# Substitutions in a minibinder against a Bacillaceae AMP-binding enzyme

Target, an AMP-binding enzyme from Bacillaceae: MIRHRGENVSSYQVEDAINSHRSVQVSAVFPIPAQEGDEDDIAAYIVLKPNEDETTDSIIQFLKGELPLFMLPNHVRFIEDLPRTPTNKTEKFKLKKLLSEELACDS

Starting binder: SEEDEEILKKYGDMSRAEVYALDEDERDAVMQLFIAHWAARRAAEYRAEGDYEKAREMARKFRRAYALYRKYLAIYRRKLRRRRRRQ

This is the structural model for those sequences.
């Protein structure tokens, strides 16, 4: 688990790297507890630009040129739109809940 | 600095498991240095694009991250000196 004093800033760096991909419209990155061990995994939800088609592997290969190894996301998902507040702020807790429920079903 | 560059190279090749096994102050220093490095690069890029508002935002992120890096690095090095005196 990352200490609270640096957690959210790392997410912004990973989002910035993902958002630099030609096919990506926007992304949301957040930590999620790993099923095993004490450290958090890195999760990314990606909205692609219209008529673009990318895979998890193509995104990860791009990111290997942009980020240190320890910042690469473990979980990548594609979504039509990010959940947002009325003030246009991304609601990462909804994505975190969605992913947590998905991962629990894999047990 | 050249020391900062060596740190970036050393830790940039570490796995996430190796990074999370580090001393907490060592890990926090490393994370802040990578943020500072990224912020400095992005500030220069935004400046070259003429987006001075985003460049200023990135410069502010750099200054904060670099200060925290230096703080945590100092804390970690103090721990190492105390451990060496016990040996």
């Amino acid at each position: 688990m990352i200490r609270h004093r640096g957690e959210n800033v790392s997410s912004y760096q990973v989002e910035d790297a993902i958002n630099s991909h030609r096919s990506v419209q926007v992304s949301a990155v957040f930590p999620i507890p790993a099923q095993e061990g004490d450290e958090d995994d890195i999760a990314a939800y990606i909205v692609l630009k219209p008529n673009e088609d990318e895979t998890t592997d193509s995104i990860i290969q791009f990111l290997k040129g942009e980020l240190p190894l320890f910042m690469l996301p473990n979980h990548v998902r594609f979504i039509e739109d990010l959940p947002r507040t009325p003030t246009n702020k991304t609601e990462k807790f909804k994505l975190k809940k969605l992913l947590s429920e998905e991962l629990a079903c894999d047990s | 600095s050249e020391e900062d560059e060596e740190i970036l190279k050393k830790y940039g090749d570490m796995s996430r498991a190796e990074v999370y096994a580090l001393d907490e102050d060592e890990r926090d220093a490393v994370m802040q240095l990578f943020i500072a490095h990224w912020a400095a690069r992005r500030a220069a890029e935004y400046r070259a694009e003429g987006d001075y508002e985003k460049a200023r935002e990135m410069a502010r992120k750099f200054r904060r991250a670099y200060a925290l890096y230096r703080k945590y690095l100092a804390i970690y090095r103090r721990k190492l000196r105390r451990r060496r005196r016990r040996q």

All structures and substitution effects here are inferred from computer predictions, not measured.

## Phe34Met

Problem: Binder Phe34, in helix 3, packs against target Pro68 and Phe70. Does Phe34Met make a better binder?

Solution: No, a far worse one is predicted, with no reliable binding pose. Flexible methionine probably cannot replace a flat ring on this hydrophobic patch.

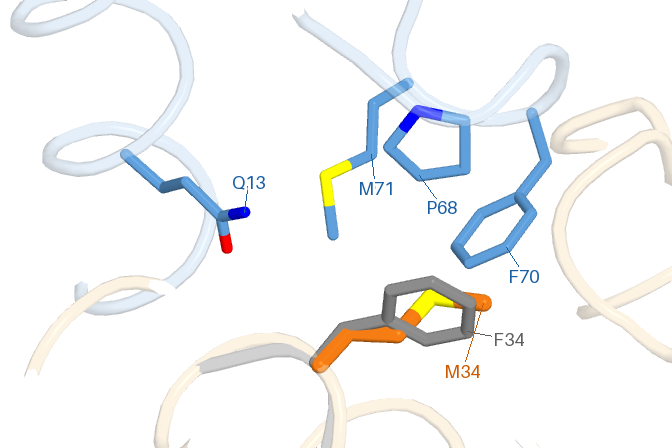
Phe34Met overlaid on the earlier pose, with the old side chain gray, the new one orange, and target Gln13, Pro68, Phe70 and Met71 blue. Each close-up shows one of several predicted models, with close polar atoms joined by dashes; the discussion ignores those that don't recur across predictions.

## Val19Tyr

Problem: Binder Val19, in helix 2, touches target Phe70. Would binding be better or worse after Val19Tyr?

Solution: Better, the model says, so this becomes the baseline. Tyrosine keeps the contact and binder Val30 joins it, perhaps enclosing Phe70 more fully. Binder Arg16 loses its salt bridge to target Asp41 but packs against Asn74.

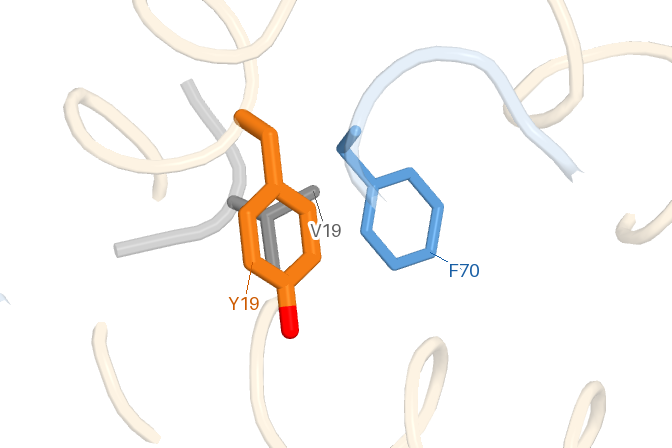
Val19Tyr beside target Phe70.

## Asp28Tyr + Trp38Asn

Problem: In helix 3, binder Asp28 pairs with target Arg3, while Trp38 contacts target Tyr12, Gln13 and Asp16. What verdict describes the consequence of Asp28Tyr + Trp38Asn?

Solution: Decline, predicted to be steep. No credible pose emerges. Losing the salt bridge, the broad ring or both could be responsible.

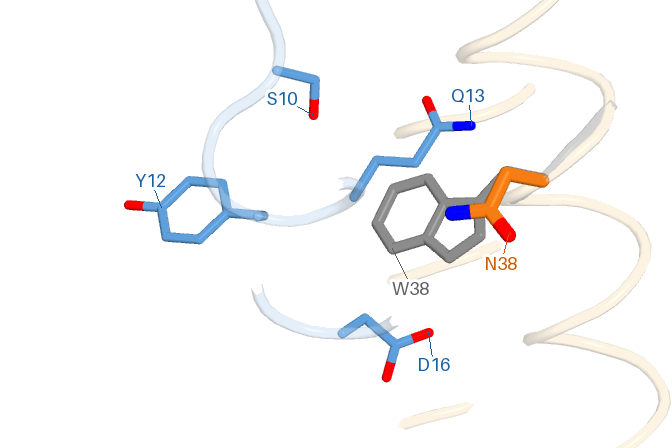
Trp38Asn overlaid on the earlier pose, near target Ser10, Tyr12, Gln13 and Asp16.

## Arg83Gln

Problem: Binder Arg83, in helix 4, has no lasting target contact. Is binding preserved, improved or reduced following Arg83Gln?

Solution: Preserved, by prediction, and the baseline stays. Glutamine also misses the target, so the charge here seems dispensable.

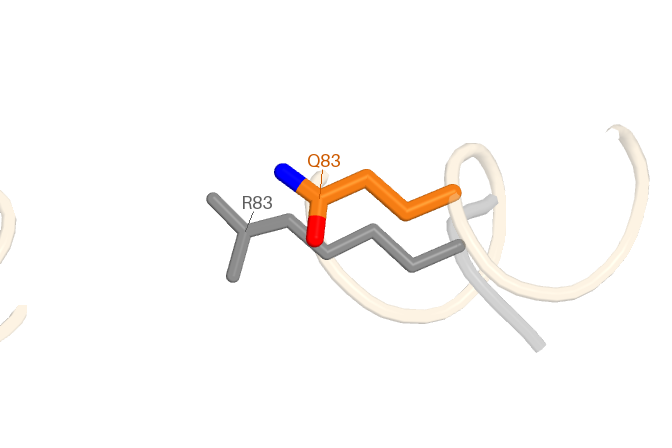
Arg83Gln, with no target residue near enough to draw.

## Tyr72Phe

Problem: Binder Tyr72, in helix 4, rests against target Arg3. Does Tyr72Phe make a better binder?

Solution: No, predicted binding is about equal, and the baseline stays. The ring meets target Met1 instead, suggesting the hydroxyl adds little.

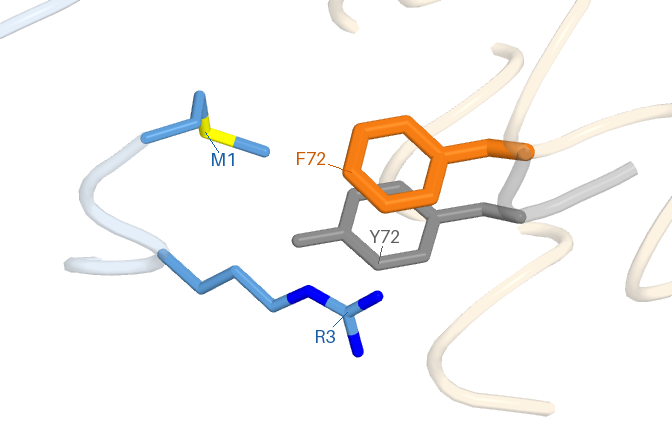
Tyr72Phe near target Met1 and Arg3.

## Asp13Glu

Problem: Binder Asp13, in a loop, grazes target Leu69. Would binding be better or worse after Asp13Glu?

Solution: Neither; it is expected to be similar, and the baseline stays. Glutamate keeps both the charge and the glancing contact.

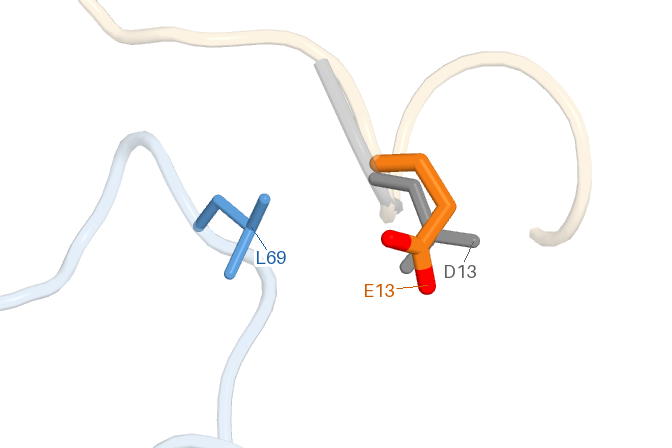
Asp13Glu beside target Leu69.

## Tyr20Ile

Problem: Binder Tyr20, in helix 2, lies against target Glu39. What is the effect of Tyr20Ile?

Solution: None is predicted, so the baseline stays. Isoleucine also reaches Glu39, which apparently needs no aromatic partner.

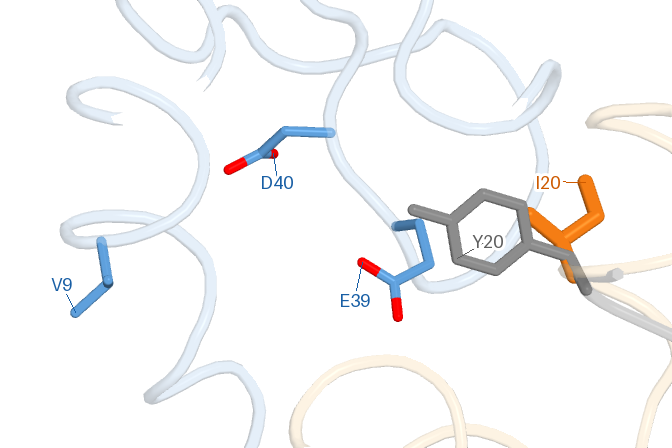
Tyr20Ile near target Val9, Glu39 and Asp40.

## Arg16Phe + Leu68Tyr

Problem: Binder Arg16, in helix 2, hydrogen-bonds to the backbone of target Asp40 and Phe70 and packs against Ile42, Phe70 and Asn74. Binder Leu68, in helix 4, touches target Met1. Is binding preserved, improved or reduced following Arg16Phe + Leu68Tyr?

Solution: Greatly reduced, the model predicts. Phe16 keeps only Phe70, and Tyr68 has no stable partner. Losing arginine's hydrogen bonds is a plausible cause, though neither substitution is tested alone.

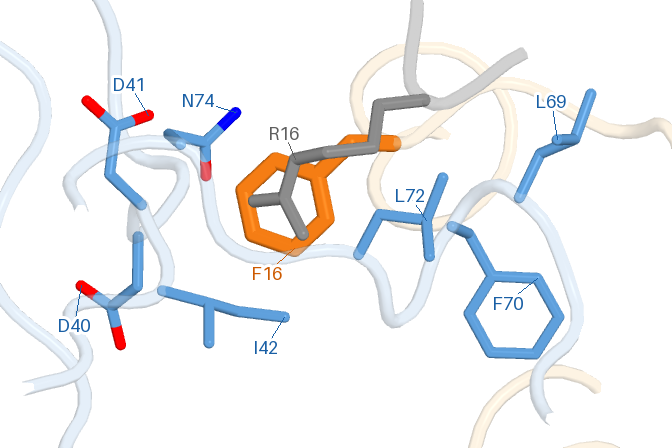
Arg16Phe among target Asp40, Ile42, Phe70 and Asn74.

## Arg27Tyr + Gln32Met

Problem: In helix 3, binder Arg27 forms a salt bridge with target Glu39, and Gln32 brushes target Asn8. Does Arg27Tyr + Gln32Met make a better binder?

Solution: No, a much worse one is predicted. Tyr27 hydrogen-bonds to the backbone of target Arg3 and His4, while Met32 makes no persistent contact. The new bonds may not repay the lost charge pair, but Met32 could share the blame.

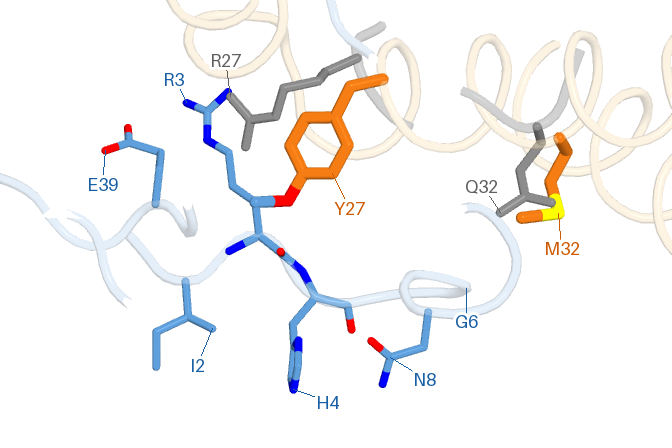
Arg27Tyr + Gln32Met near target Arg3, His4, Asn8 and Glu39.

## Trp38Leu

Problem: Binder Trp38 covers target Tyr12, Gln13 and Asp16, hydrogen-bonding to the last. Would binding be better or worse after Trp38Leu?

Solution: Worse, according to the prediction. The binder shifts, and leucine only skims target Gln13, Glu66 and Leu67. It probably lacks the breadth for this surface, despite a new salt bridge from binder Arg41 to Glu66.

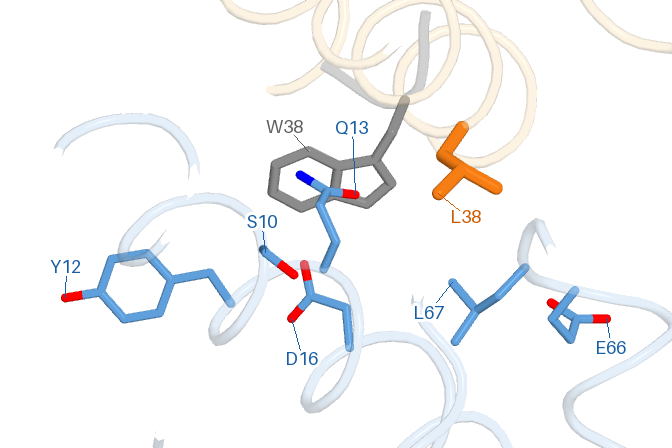
Trp38Leu near target Tyr12, Gln13, Asp16, Glu66 and Leu67.

## Trp38Phe + Arg42Glu

Problem: Binder Trp38 and Arg42, a helical turn apart, both hold target Asp16, the arginine through a salt bridge. What verdict describes the consequence of Trp38Phe + Arg42Glu?

Solution: Decline, as modelled. The pose moves, with Phe38 against target Gln13, Leu67, Pro68 and Met71. Phenylalanine cannot donate tryptophan's hydrogen bond, and Glu42 puts negative charge beside Asp16; either could hurt.

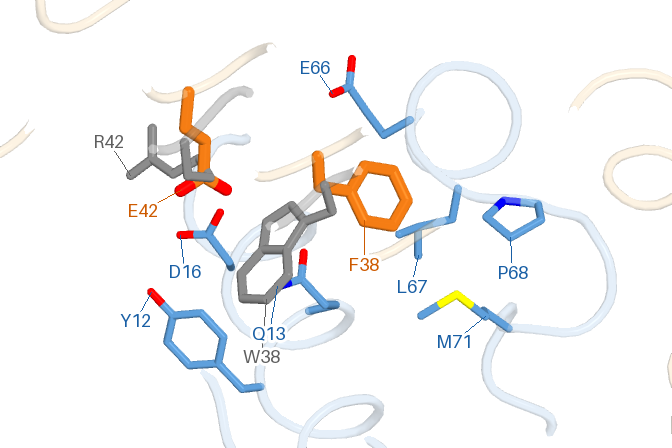
Trp38Phe + Arg42Glu near target Gln13, Asp16, Leu67, Pro68 and Met71.

## Asp13Glu + Arg42Ile

Problem: Binder Asp13 lightly touches target Leu69, and Arg42 pairs with target Asp16. Is binding preserved, improved or reduced following Asp13Glu + Arg42Ile?

Solution: Sharply reduced, by prediction. Glu13 still grazes Leu69, and Ile42 hardly reaches Asp16. Since Asp13Glu alone is neutral, losing the arginine and its salt bridge is the likely cause.

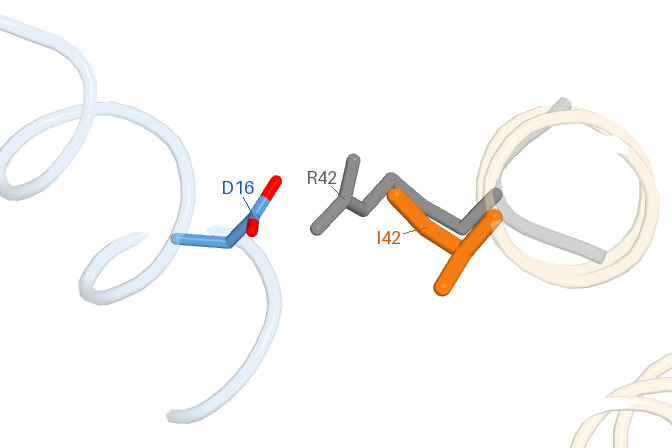
Arg42Ile beside target Asp16.

## Tyr19Phe + Phe62Ala

Problem: Binder Tyr19 packs against target Phe70, while Phe62, in helix 4, has no consistent target contact. Does Tyr19Phe + Phe62Ala make a better binder?

Solution: Yes, a far better one is predicted, and it becomes the baseline. Phe19 stays on Phe70, and Ala62 remains off the interface, but the binder repositions. Its Met31 gains target Met71, Ile35 gains Gln13, and Trp38 gains Ala17 while giving up Tyr12 and the hydrogen bond to Asp16. Removing a bulky ring may let the helices settle differently, though this pair cannot assign credit.

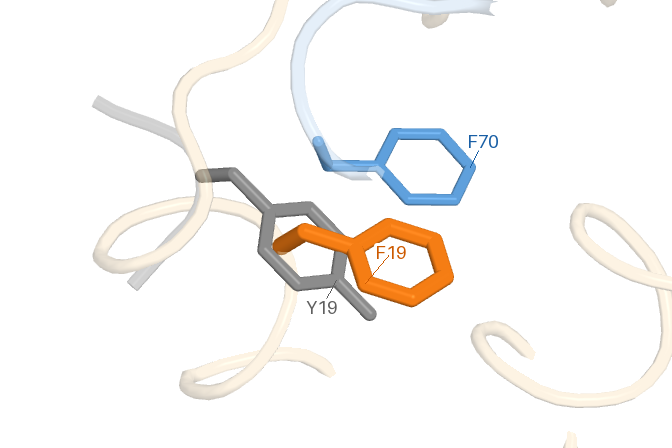
Tyr19Phe beside target Phe70.

## Met31Glu

Problem: Binder Met31, in helix 3, nestles against target Ser10, Phe70 and Met71. Would binding be better or worse after Met31Glu?

Solution: Worse, the model indicates. Glutamate scarcely touches Ser10 and Met71, and the pose shifts, undoing the Ile35 and Trp38 contacts just gained. A charge probably suits this largely hydrophobic patch poorly.

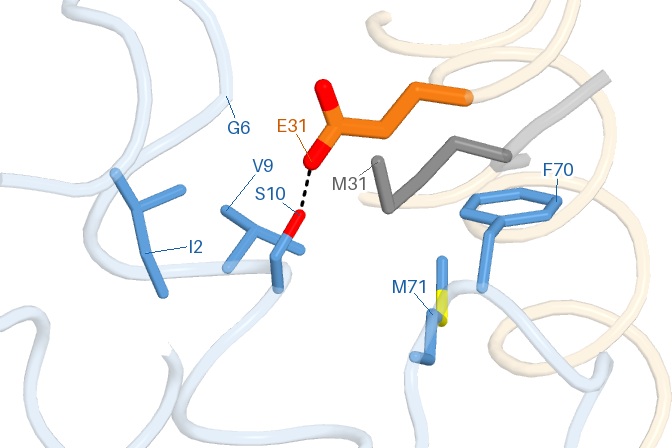
Met31Glu near target Ser10, Phe70 and Met71.

## Phe19Val

Problem: Binder Phe19 sits against target Phe70. What is the effect of Phe19Val?

Solution: None is expected, and the baseline keeps Phe19. Valine still touches Phe70, so a ring seems optional here once Ala62 is present. This design differs from the start only by Phe62Ala, pointing to that substitution as the main source of the large gain.

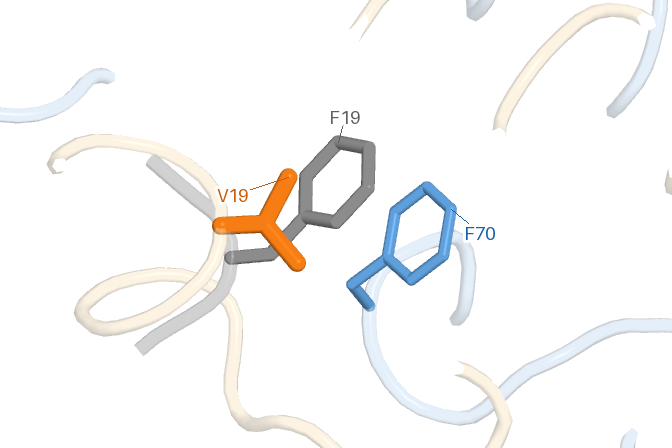
Phe19Val beside target Phe70.

## Trp38Gln

Problem: Binder Trp38 now spans target Gln13, Asp16, Ala17 and Glu66, hydrogen-bonding to Glu66. Is binding preserved, improved or reduced following Trp38Gln?

Solution: Reduced, in the prediction. Glutamine hydrogen-bonds to Gln13 and Asp16, while binder Lys61 loses its salt bridge to Asp16. Polar bonds apparently cannot replace the ring's broad packing.

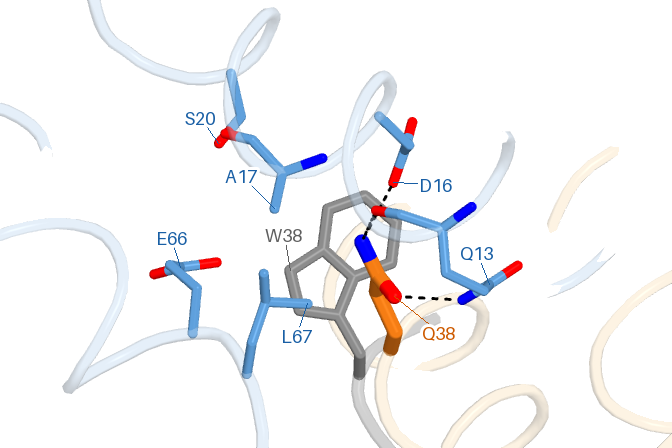
Trp38Gln near target Gln13, Asp16, Ala17 and Glu66.

## What this target wants

The best design carries Val19Phe + Phe62Ala and is predicted to bind far better than the start, with a confidently modelled interface.

Final binder: SEEDEEILKKYGDMSRAEFYALDEDERDAVMQLFIAHWAARRAAEYRAEGDYEKAREMARKARRAYALYRKYLAIYRRKLRRRRRRQ

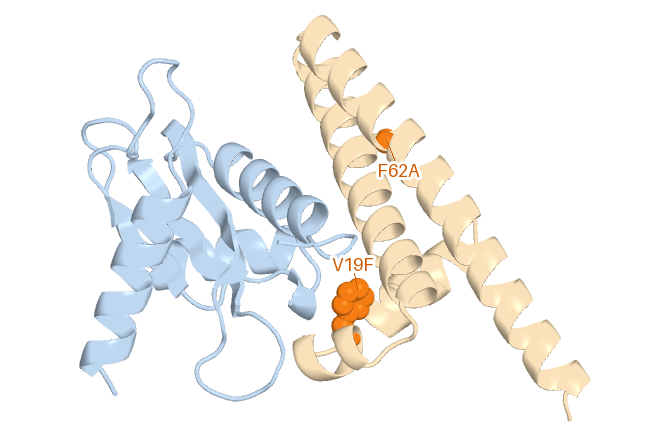
The final complex, with the target pale blue, the binder pale orange and side chains that differ from the start as orange spheres.

The predictions favor a hydrophobic cluster around target Pro68, Phe70 and Met71: binder Phe34, Met31, Val30 and either phenylalanine or valine at 19. They also favor Trp38 across target Gln13, Asp16, Ala17 and Glu66, since every design replacing it does worse.

Around that core, they favor keeping polar partners. Binder Arg16 bonds to the target's Asp40 backbone, Glu24, Asp25 and Asp28 pair with target Arg5, Arg41 with Glu66, and Lys61 with Asp16. Arg42, now bonded to target Ser20, appears worth retaining, as does Arg27, though the evidence for 16, 27, 28 and 42 comes from paired substitutions.

Off the interface, the predictions favor small alanine over phenylalanine at binder position 62, while 13, 20, 72 and 83 tolerate the single substitutions tried. They argue against methionine at 34, a negative charge at 31, smaller side chains at 38, and isoleucine or glutamate at 42.